Nanobody substitutions against 50S ribosomal protein L28

A glutamate on a helix, with nonpolar side chains close by, marks this site on 50S ribosomal protein L28 from Cyanophyceae. All structures and outcomes here come from computation, and none from experiment.

Target sequence: MKLKIIGKCGSLNQFVRKVKNSKGQIVLYPKVKGQRNPNNPRHWAWNLTWKDKVDDKFISRSTNVPPGRVSQVKAMILENLDISEIQAFLKR

Starting nanobody: EVQLLESGGGEVQPGGSLRLSCAASGFTFSTYSMSWYRQAPGKQREWVSVILDGGFTFYAESVKGRFTISRDNAKNTLYLQMSSLRAEDTAVYYCVRGYDLTVTSEEEGLKYWGQGTLVTVKP

Predicted complex (target, then binder):
Amino acid sequence: MKLKIIGKCGSLNQFVRKVKNSKGQIVLYPKVKGQRNPNNPRHWAWNLTWKDKVDDKFISRSTNVPPGRVSQVKAMILENLDISEIQAFLKR
Amino acid sequence: EVQLLESGGGEVQPGGSLRLSCAASGFTFSTYSMSWYRQAPGKQREWVSVILDGGFTFYAESVKGRFTISRDNAKNTLYLQMSSLRAEDTAVYYCVRGYDLTVTSEEEGLKYWGQGTLVTVKP
């Protein structure tokens, strides 16, 4: 089950990456032994998505979130911090 | 049983300083984000500041540069150092347990609040 944590300014999304290998097989990343555990952030890929207003239009933006920072980003989204604060945290 | 007990409130002149404390018990303090909220008379509760387990801190724009949140994990205590206090800072201040920063599972919202401590900035 894919987790999506929706805050006022943006969303934290849990997903897997599908990559085709040289033999034409679909490989799921990150690789895990056994079943993916929704509670283990290292079993998943993560991104932060938000919308910027440019002129009179909203542009979708995203950035990767390292697994080791997922819990902190989740807390910041649920505390409704501005996306700029979360981006600054991720750059450090 | 989760308990949060605020102290340090009182009356102060404009430009003065106060230090609030929150004694926490009944949970693993060091793994949670911790927050301060406040509620002025006739207004909704508003977020003031949060501190994460790694010591990262964030502040509402209205208090940046004047308030400093900190924690002492050995004493299970959260602090809010307030300086350059203004009349608009008059409110009841609440210690709030945030989210367990060691897990990514969904957690219930901000359910655990202290009883609050009153800060009054006199004209």

Numbering is sequential along each chain, following no antibody scheme. At the start, that glutamate, target E79, takes hydrogen bonds from binder S35 in CDR1 and Y37 in the framework. CDR2 covers target Q72, M76, L81, E85 and F89, while CDR3 meets target S71, A75 and L78. Every substitution is in the binder, and each mutant is compared with the parent, the best design so far.

True or false: G109A strengthens predicted binding to the target. False; it gets much weaker. This CDR3 glycine has no steady target contact, and the mutant cannot be placed reliably, so contacts offer no explanation. The loop may need glycine's backbone freedom.

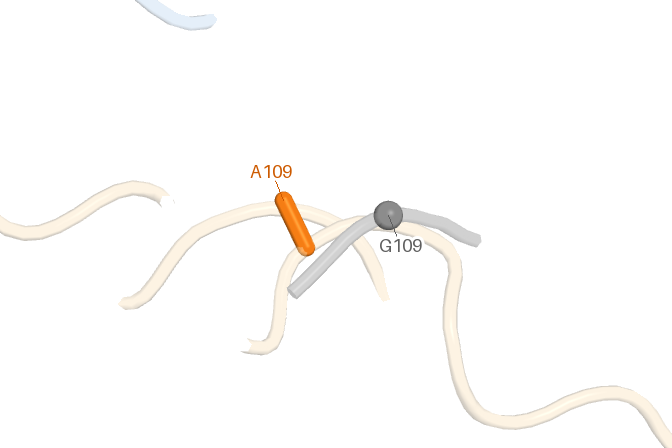
G109A, with the old side chain gray and the new orange; target residues, blue in close-ups, are too distant to appear. In every panel, a dashed line is a polar contact in that particular model; the text counts only contacts that most of the models share.

Is predicted binding preserved, improved, or reduced following Y99W? Improved. In CDR3, tyrosine lies against target A75 and L78. Tryptophan keeps both and adds target K74 and E79, while binder L110 also comes to rest on E79. The larger ring probably covers more of the helix. This mutant becomes the parent.

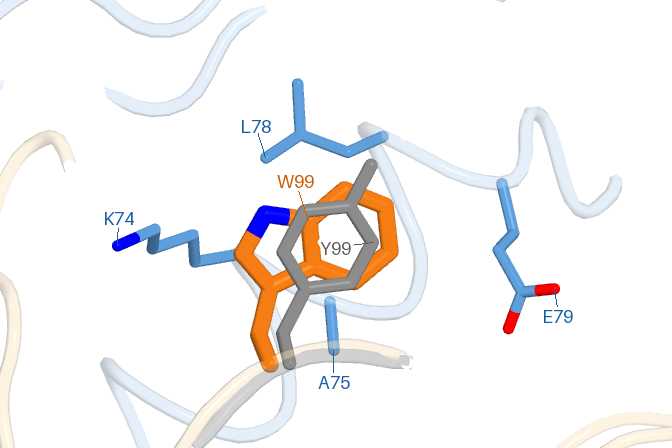
Y99W beside target K74, A75, L78 and E79.

Does the L101T+T104I mutant hold on to the target more tightly? Seemingly not; its predicted grip loosens greatly. In the parent's CDR3, L101 touches target S71 and makes a backbone hydrogen bond to it, while T104 meets target P41, W46 and V70. No dependable binding arrangement emerges for the mutant, and either substitution could be responsible.

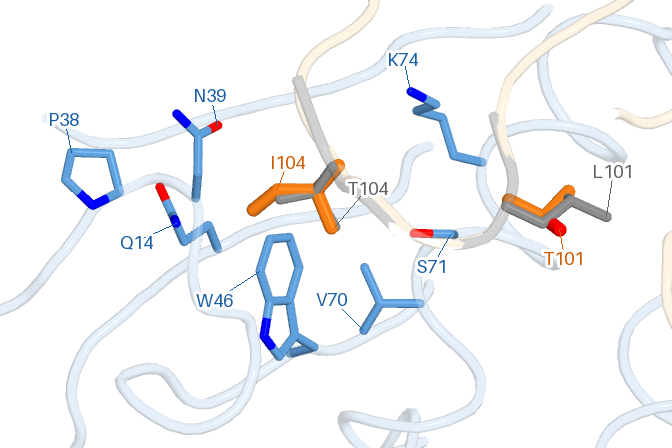
L101T+T104I with nearby target residues including W46, V70, S71 and K74.

With V103N, is binding tightened or loosened? Tightened, by the look of the prediction. Valine's backbone hydrogen bond to target S71 goes, and asparagine only grazes target S71 and K74. Elsewhere in CDR3, T104 and E106 gain backbone hydrogen bonds to target K74, and binder S105 trades its own for a hydrogen bond to target N39. Binder V50 loses contact with target E79. The benefit plausibly comes from the loop resettling, and V103N is carried forward.

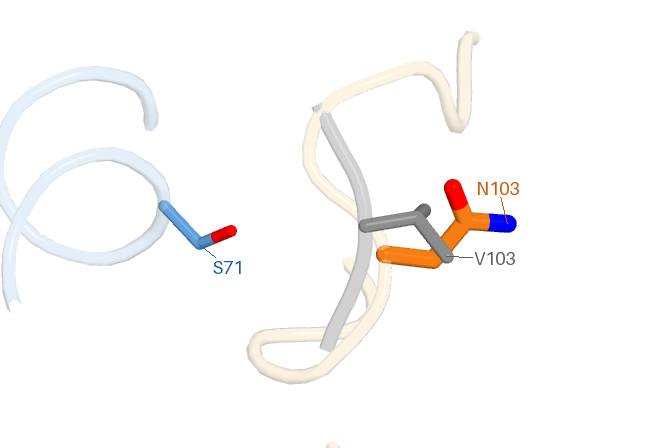
V103N beside target S71.

True or false: S105M+E107D strengthens binding. True, predicted binding improves. At CDR3 position 105, serine's hydrogen bond to target N39 gives way to methionine lying across target L3, P38 and N39. Binder position 107 has no lasting contact before or after. A flexible nonpolar chain suits leucine and proline, making methionine the likelier contributor, though neither substitution is tested alone. Both join the parent.

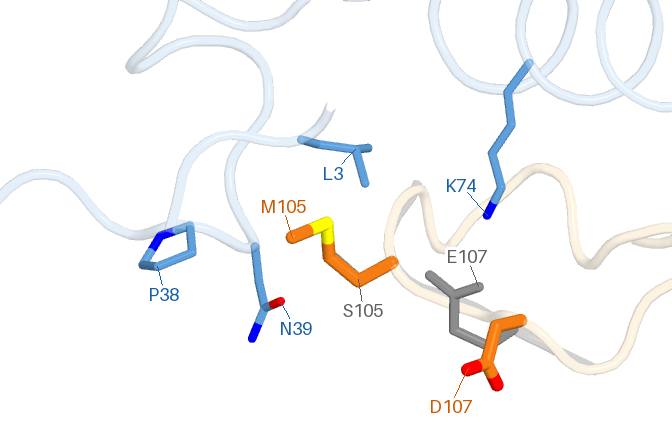
S105M+E107D with target L3, P38, N39 and K74.

Is predicted binding preserved, improved, or reduced following L52H+F56Y? Sharply reduced. In CDR2, L52 rests against target Q72, M76 and F89; histidine leaves F89 and hydrogen-bonds to target Q72 and E79. Either ring at binder position 56 meets target F89 and R92. Binder S33 gains a hydrogen bond to target E79, and binder T104 a backbone one to target S71. However, binder S35 and Y37 lose theirs to E79, as does binder D53 to Q72. The new polar network may be a poor exchange for the old.

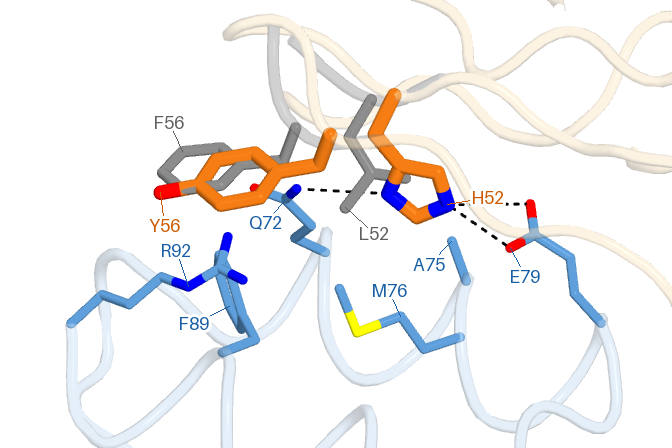
L52H+F56Y with target Q72, M76, E79, F89 and R92.

Does the S33L mutant hold on more tightly? Seemingly not; its computed grip is far looser. The CDR1 serine just brushes target A75, and with leucine the binder's placement becomes uncertain. There may be too little room beside the helix.

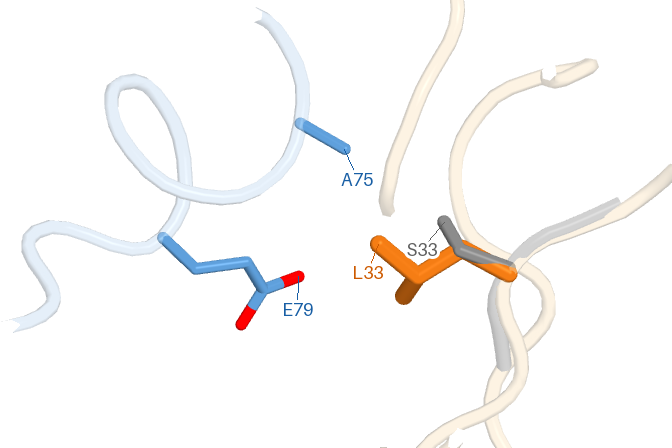
S33L beside target A75 and E79.

With F56L, is modelled binding tightened or loosened? Loosened, by the look of it. Leucine still meets target F89 and R92, but its CDR2 neighbors suffer: L52 loses target M76, D53 its hydrogen bond to target Q72, and F58 its contact with target F89. The phenylalanine may help position the whole loop.

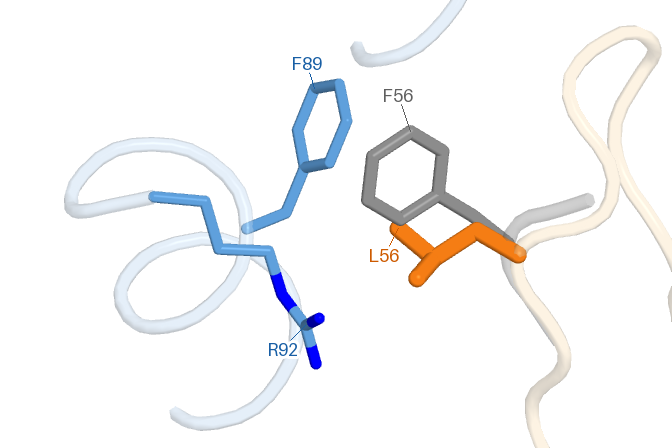
F56L beside target F89 and R92.

True or false: S35Y+M105L strengthens binding. False; binding is predicted to be much weaker. In the parent, S35 hydrogen-bonds to target E79 and M105 covers target L3, P38 and N39. The mutant yields no trustworthy complex. Tyrosine could crowd the glutamate, but the shorter reach of leucine may also matter.

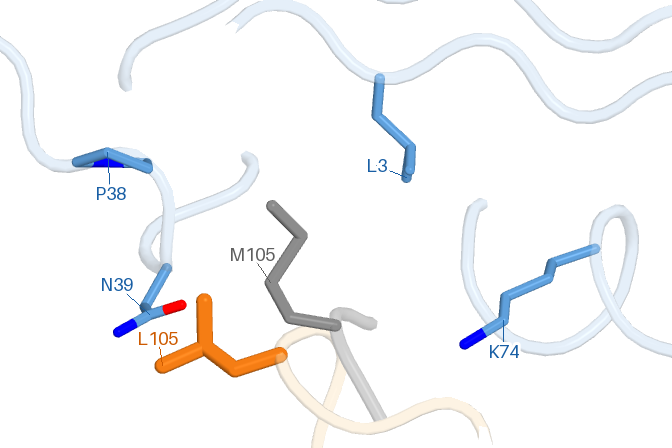
M105L, with the mutant laid onto the parent's pose, near target L3, P38, N39 and K74.

Is computed binding preserved, improved, or reduced following W99Y+L110Y? Greatly reduced. Both original CDR3 residues touch target E79, with W99 also spanning target K74, A75 and L78, and the mutant finds no clear seat. Undoing the earlier tryptophan gain probably costs something, although the share due to L110Y is unknown.

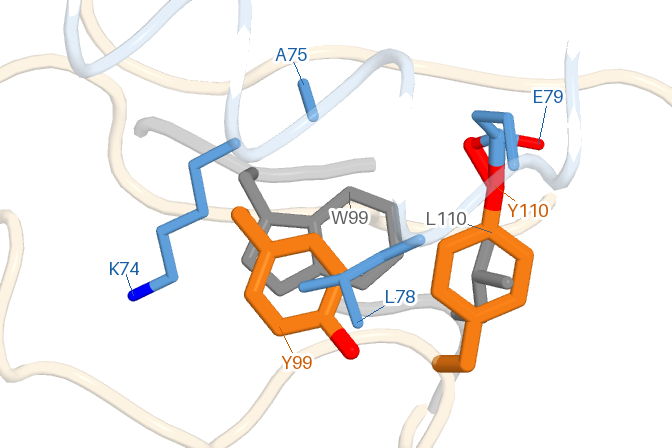
W99Y+L110Y with target K74, A75, L78 and E79.

Does the W99V+T104A mutant hold on more tightly? Seemingly not; its predicted grip slackens badly. Valine keeps target K74 and A75 but gives up L78 and E79. Alanine retains the backbone hydrogen bond to target K74, adds one to target S71 and touches target V70 and S71, while binder M105 reaches target W46. These additions apparently fail to make up for the missing ring, though the two substitutions are not separated.

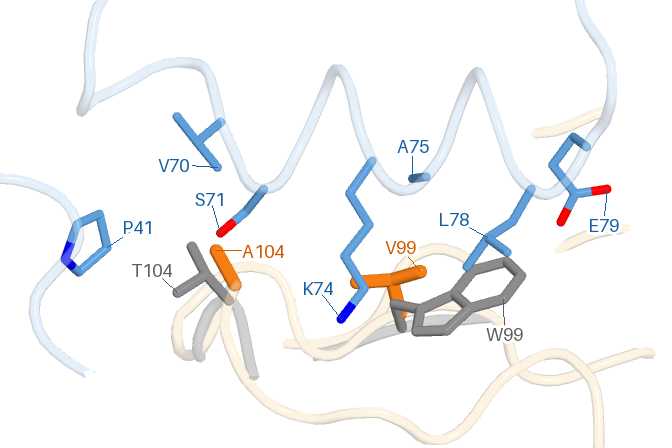
W99V+T104A with target V70, S71, K74, A75, L78 and E79.

With L52I, is binding tightened or loosened? Much loosened, according to the prediction. Isoleucine keeps target Q72 and M76 but misses F89. Binder W47 gains a hydrogen bond to target E79, yet binder F58, L101 and L110 stop resting against target F89, S71 and E79, respectively. Branching nearer the backbone may shift the fit of both loops, even at equal side-chain size.

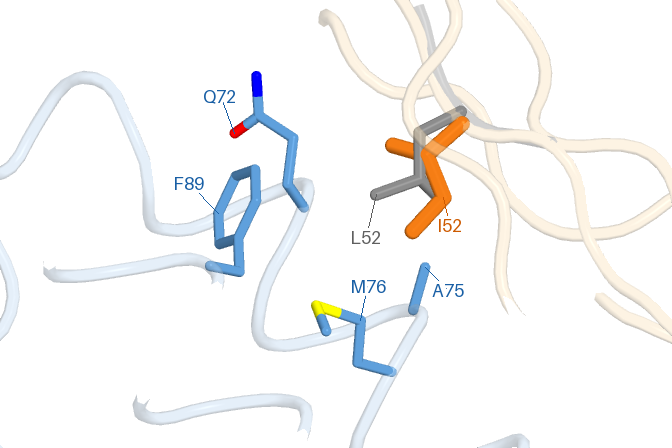
L52I beside target Q72, A75, M76 and F89.

True or false: L101V strengthens binding. False; predicted binding falls steeply. The parent's leucine lies on target S71 and bonds to it through the backbone, whereas the valine mutant has no reliable docked position. Like the threonine tried earlier, valine is shorter and branches close to the backbone, which may disturb this part of CDR3.

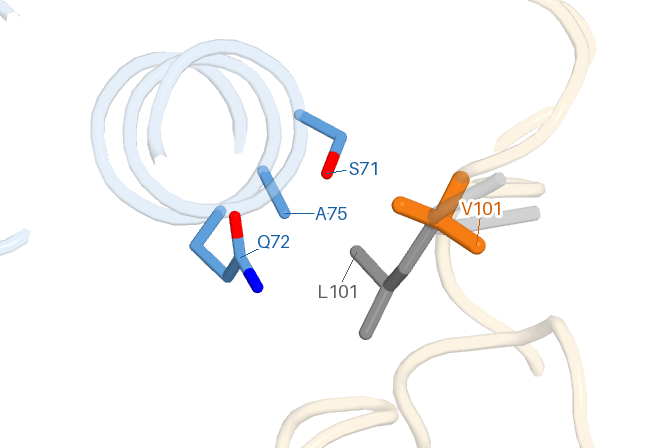
L101V beside target S71, Q72 and A75.

Is predicted binding preserved, improved, or reduced following F58W? Reduced. Both rings contact target M76, L81, E85 and F89. Binder W47 gains a hydrogen bond to target E79, but binder V50, L52 and D53 lose their contacts with target L81, M76 and Q72, respectively. The bulkier ring seems to displace its CDR2 neighbors without reaching anything new.

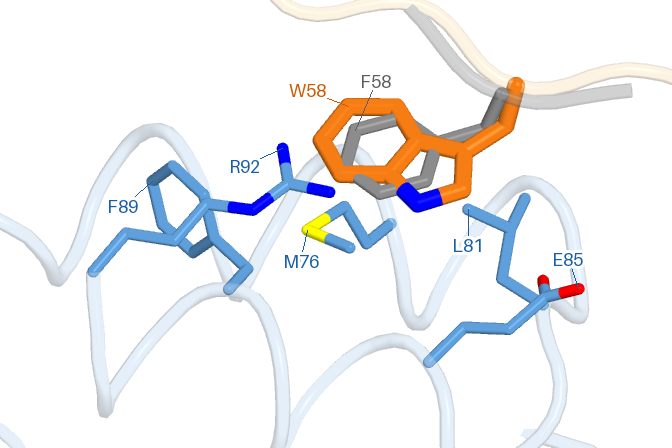
F58W with target M76, L81, E85 and F89.

Does the V50W mutant hold on more tightly? Seemingly not; its modelled grip is far weaker. This CDR2 valine sits against target L81, and with tryptophan no convincing complex forms. The space probably cannot accommodate so large a ring.

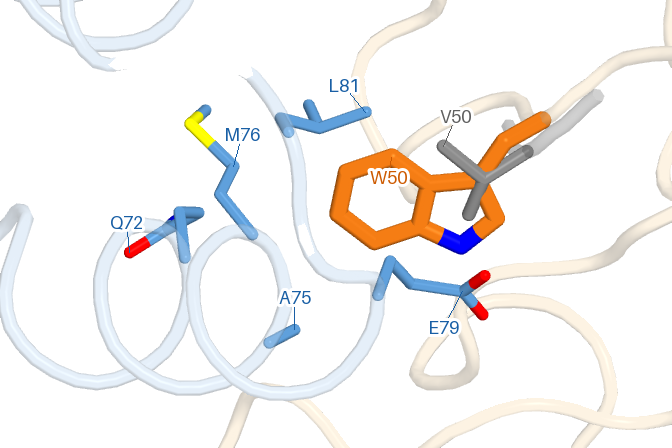
V50W with target M76, E79 and L81.

With L110R, is predicted binding tightened or loosened? Loosened, and by a lot. The CDR3 leucine leans on target E79, but arginine finds no stable partner on the target despite its complementary charge. Binder K111 forms a salt bridge with E79 instead, and binder W99 loses target K74. Leucine may help seat the tryptophan, a role the new charge pair would not fill.

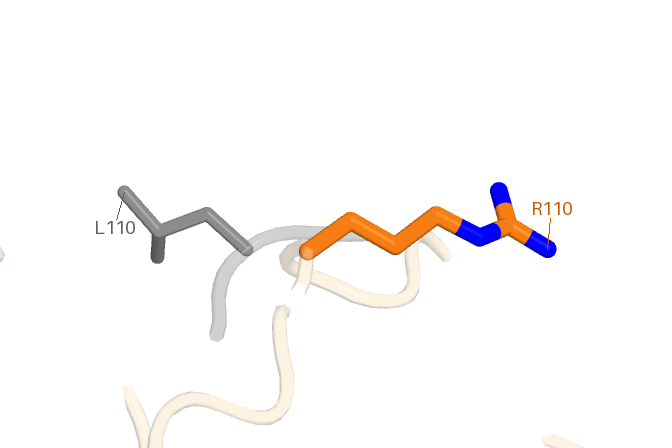
L110R, with the parent laid onto the mutant's pose and no target residue near enough to draw.

True or false: L52W+E106W strengthens binding. False; binding is expected to be far weaker. In the parent, L52 fits against target Q72, M76 and F89, and E106 makes a backbone hydrogen bond to target K74. The mutant's position is unresolved. Other replacements of L52 also fare badly, suggesting a need for leucine's shape, but E106W could contribute.

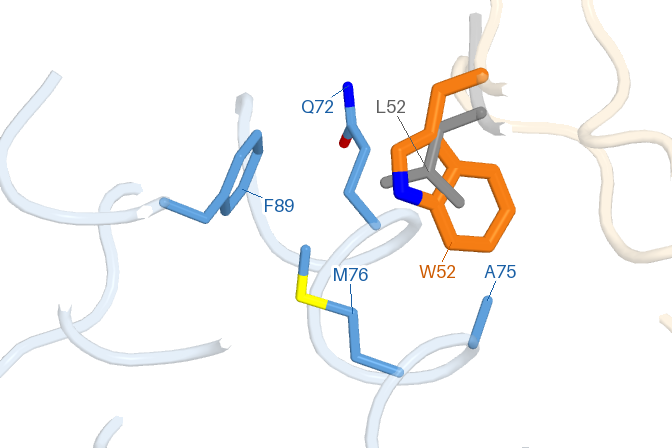
L52W beside target Q72, A75, M76 and F89.

The best design carries Y99W+V103N+S105M+E107D. It is predicted to bind far better than the start, with a confidently modelled interface.

Final sequence: EVQLLESGGGEVQPGGSLRLSCAASGFTFSTYSMSWYRQAPGKQREWVSVILDGGFTFYAESVKGRFTISRDNAKNTLYLQMSSLRAEDTAVYYCVRGWDLTNTMEDEGLKYWGQGTLVTVKP

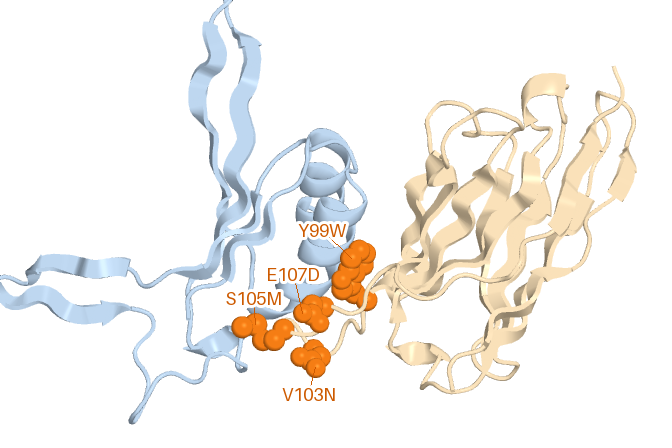
The final complex, with the target pale blue, the binder pale orange and side chains that differ from the start as orange spheres.

The predictions favor a binder that surrounds target E79 with hydrogen-bond donors, a small S35 and the longer Y37, alongside a broad aromatic W99 and an aliphatic L110. On the target patch around M76, L81 and F89, they favor closely fitted nonpolar side chains: binder W47, V50, L52, F56 and F58. At its edges, binder D53 hydrogen-bonds to target Q72 and binder K64 pairs with target E85.

In CDR3, they favor L101 against target S71, N103 with backbone bonds from T104 and E106 to target K74, and a flexible M105, introduced together with D107, by target L3 and P38. They argue against extra bulk at binder positions 33, 50, 58 and 109, branching near the backbone at 52 and 101, losing the ring at 56, and arginine at 110.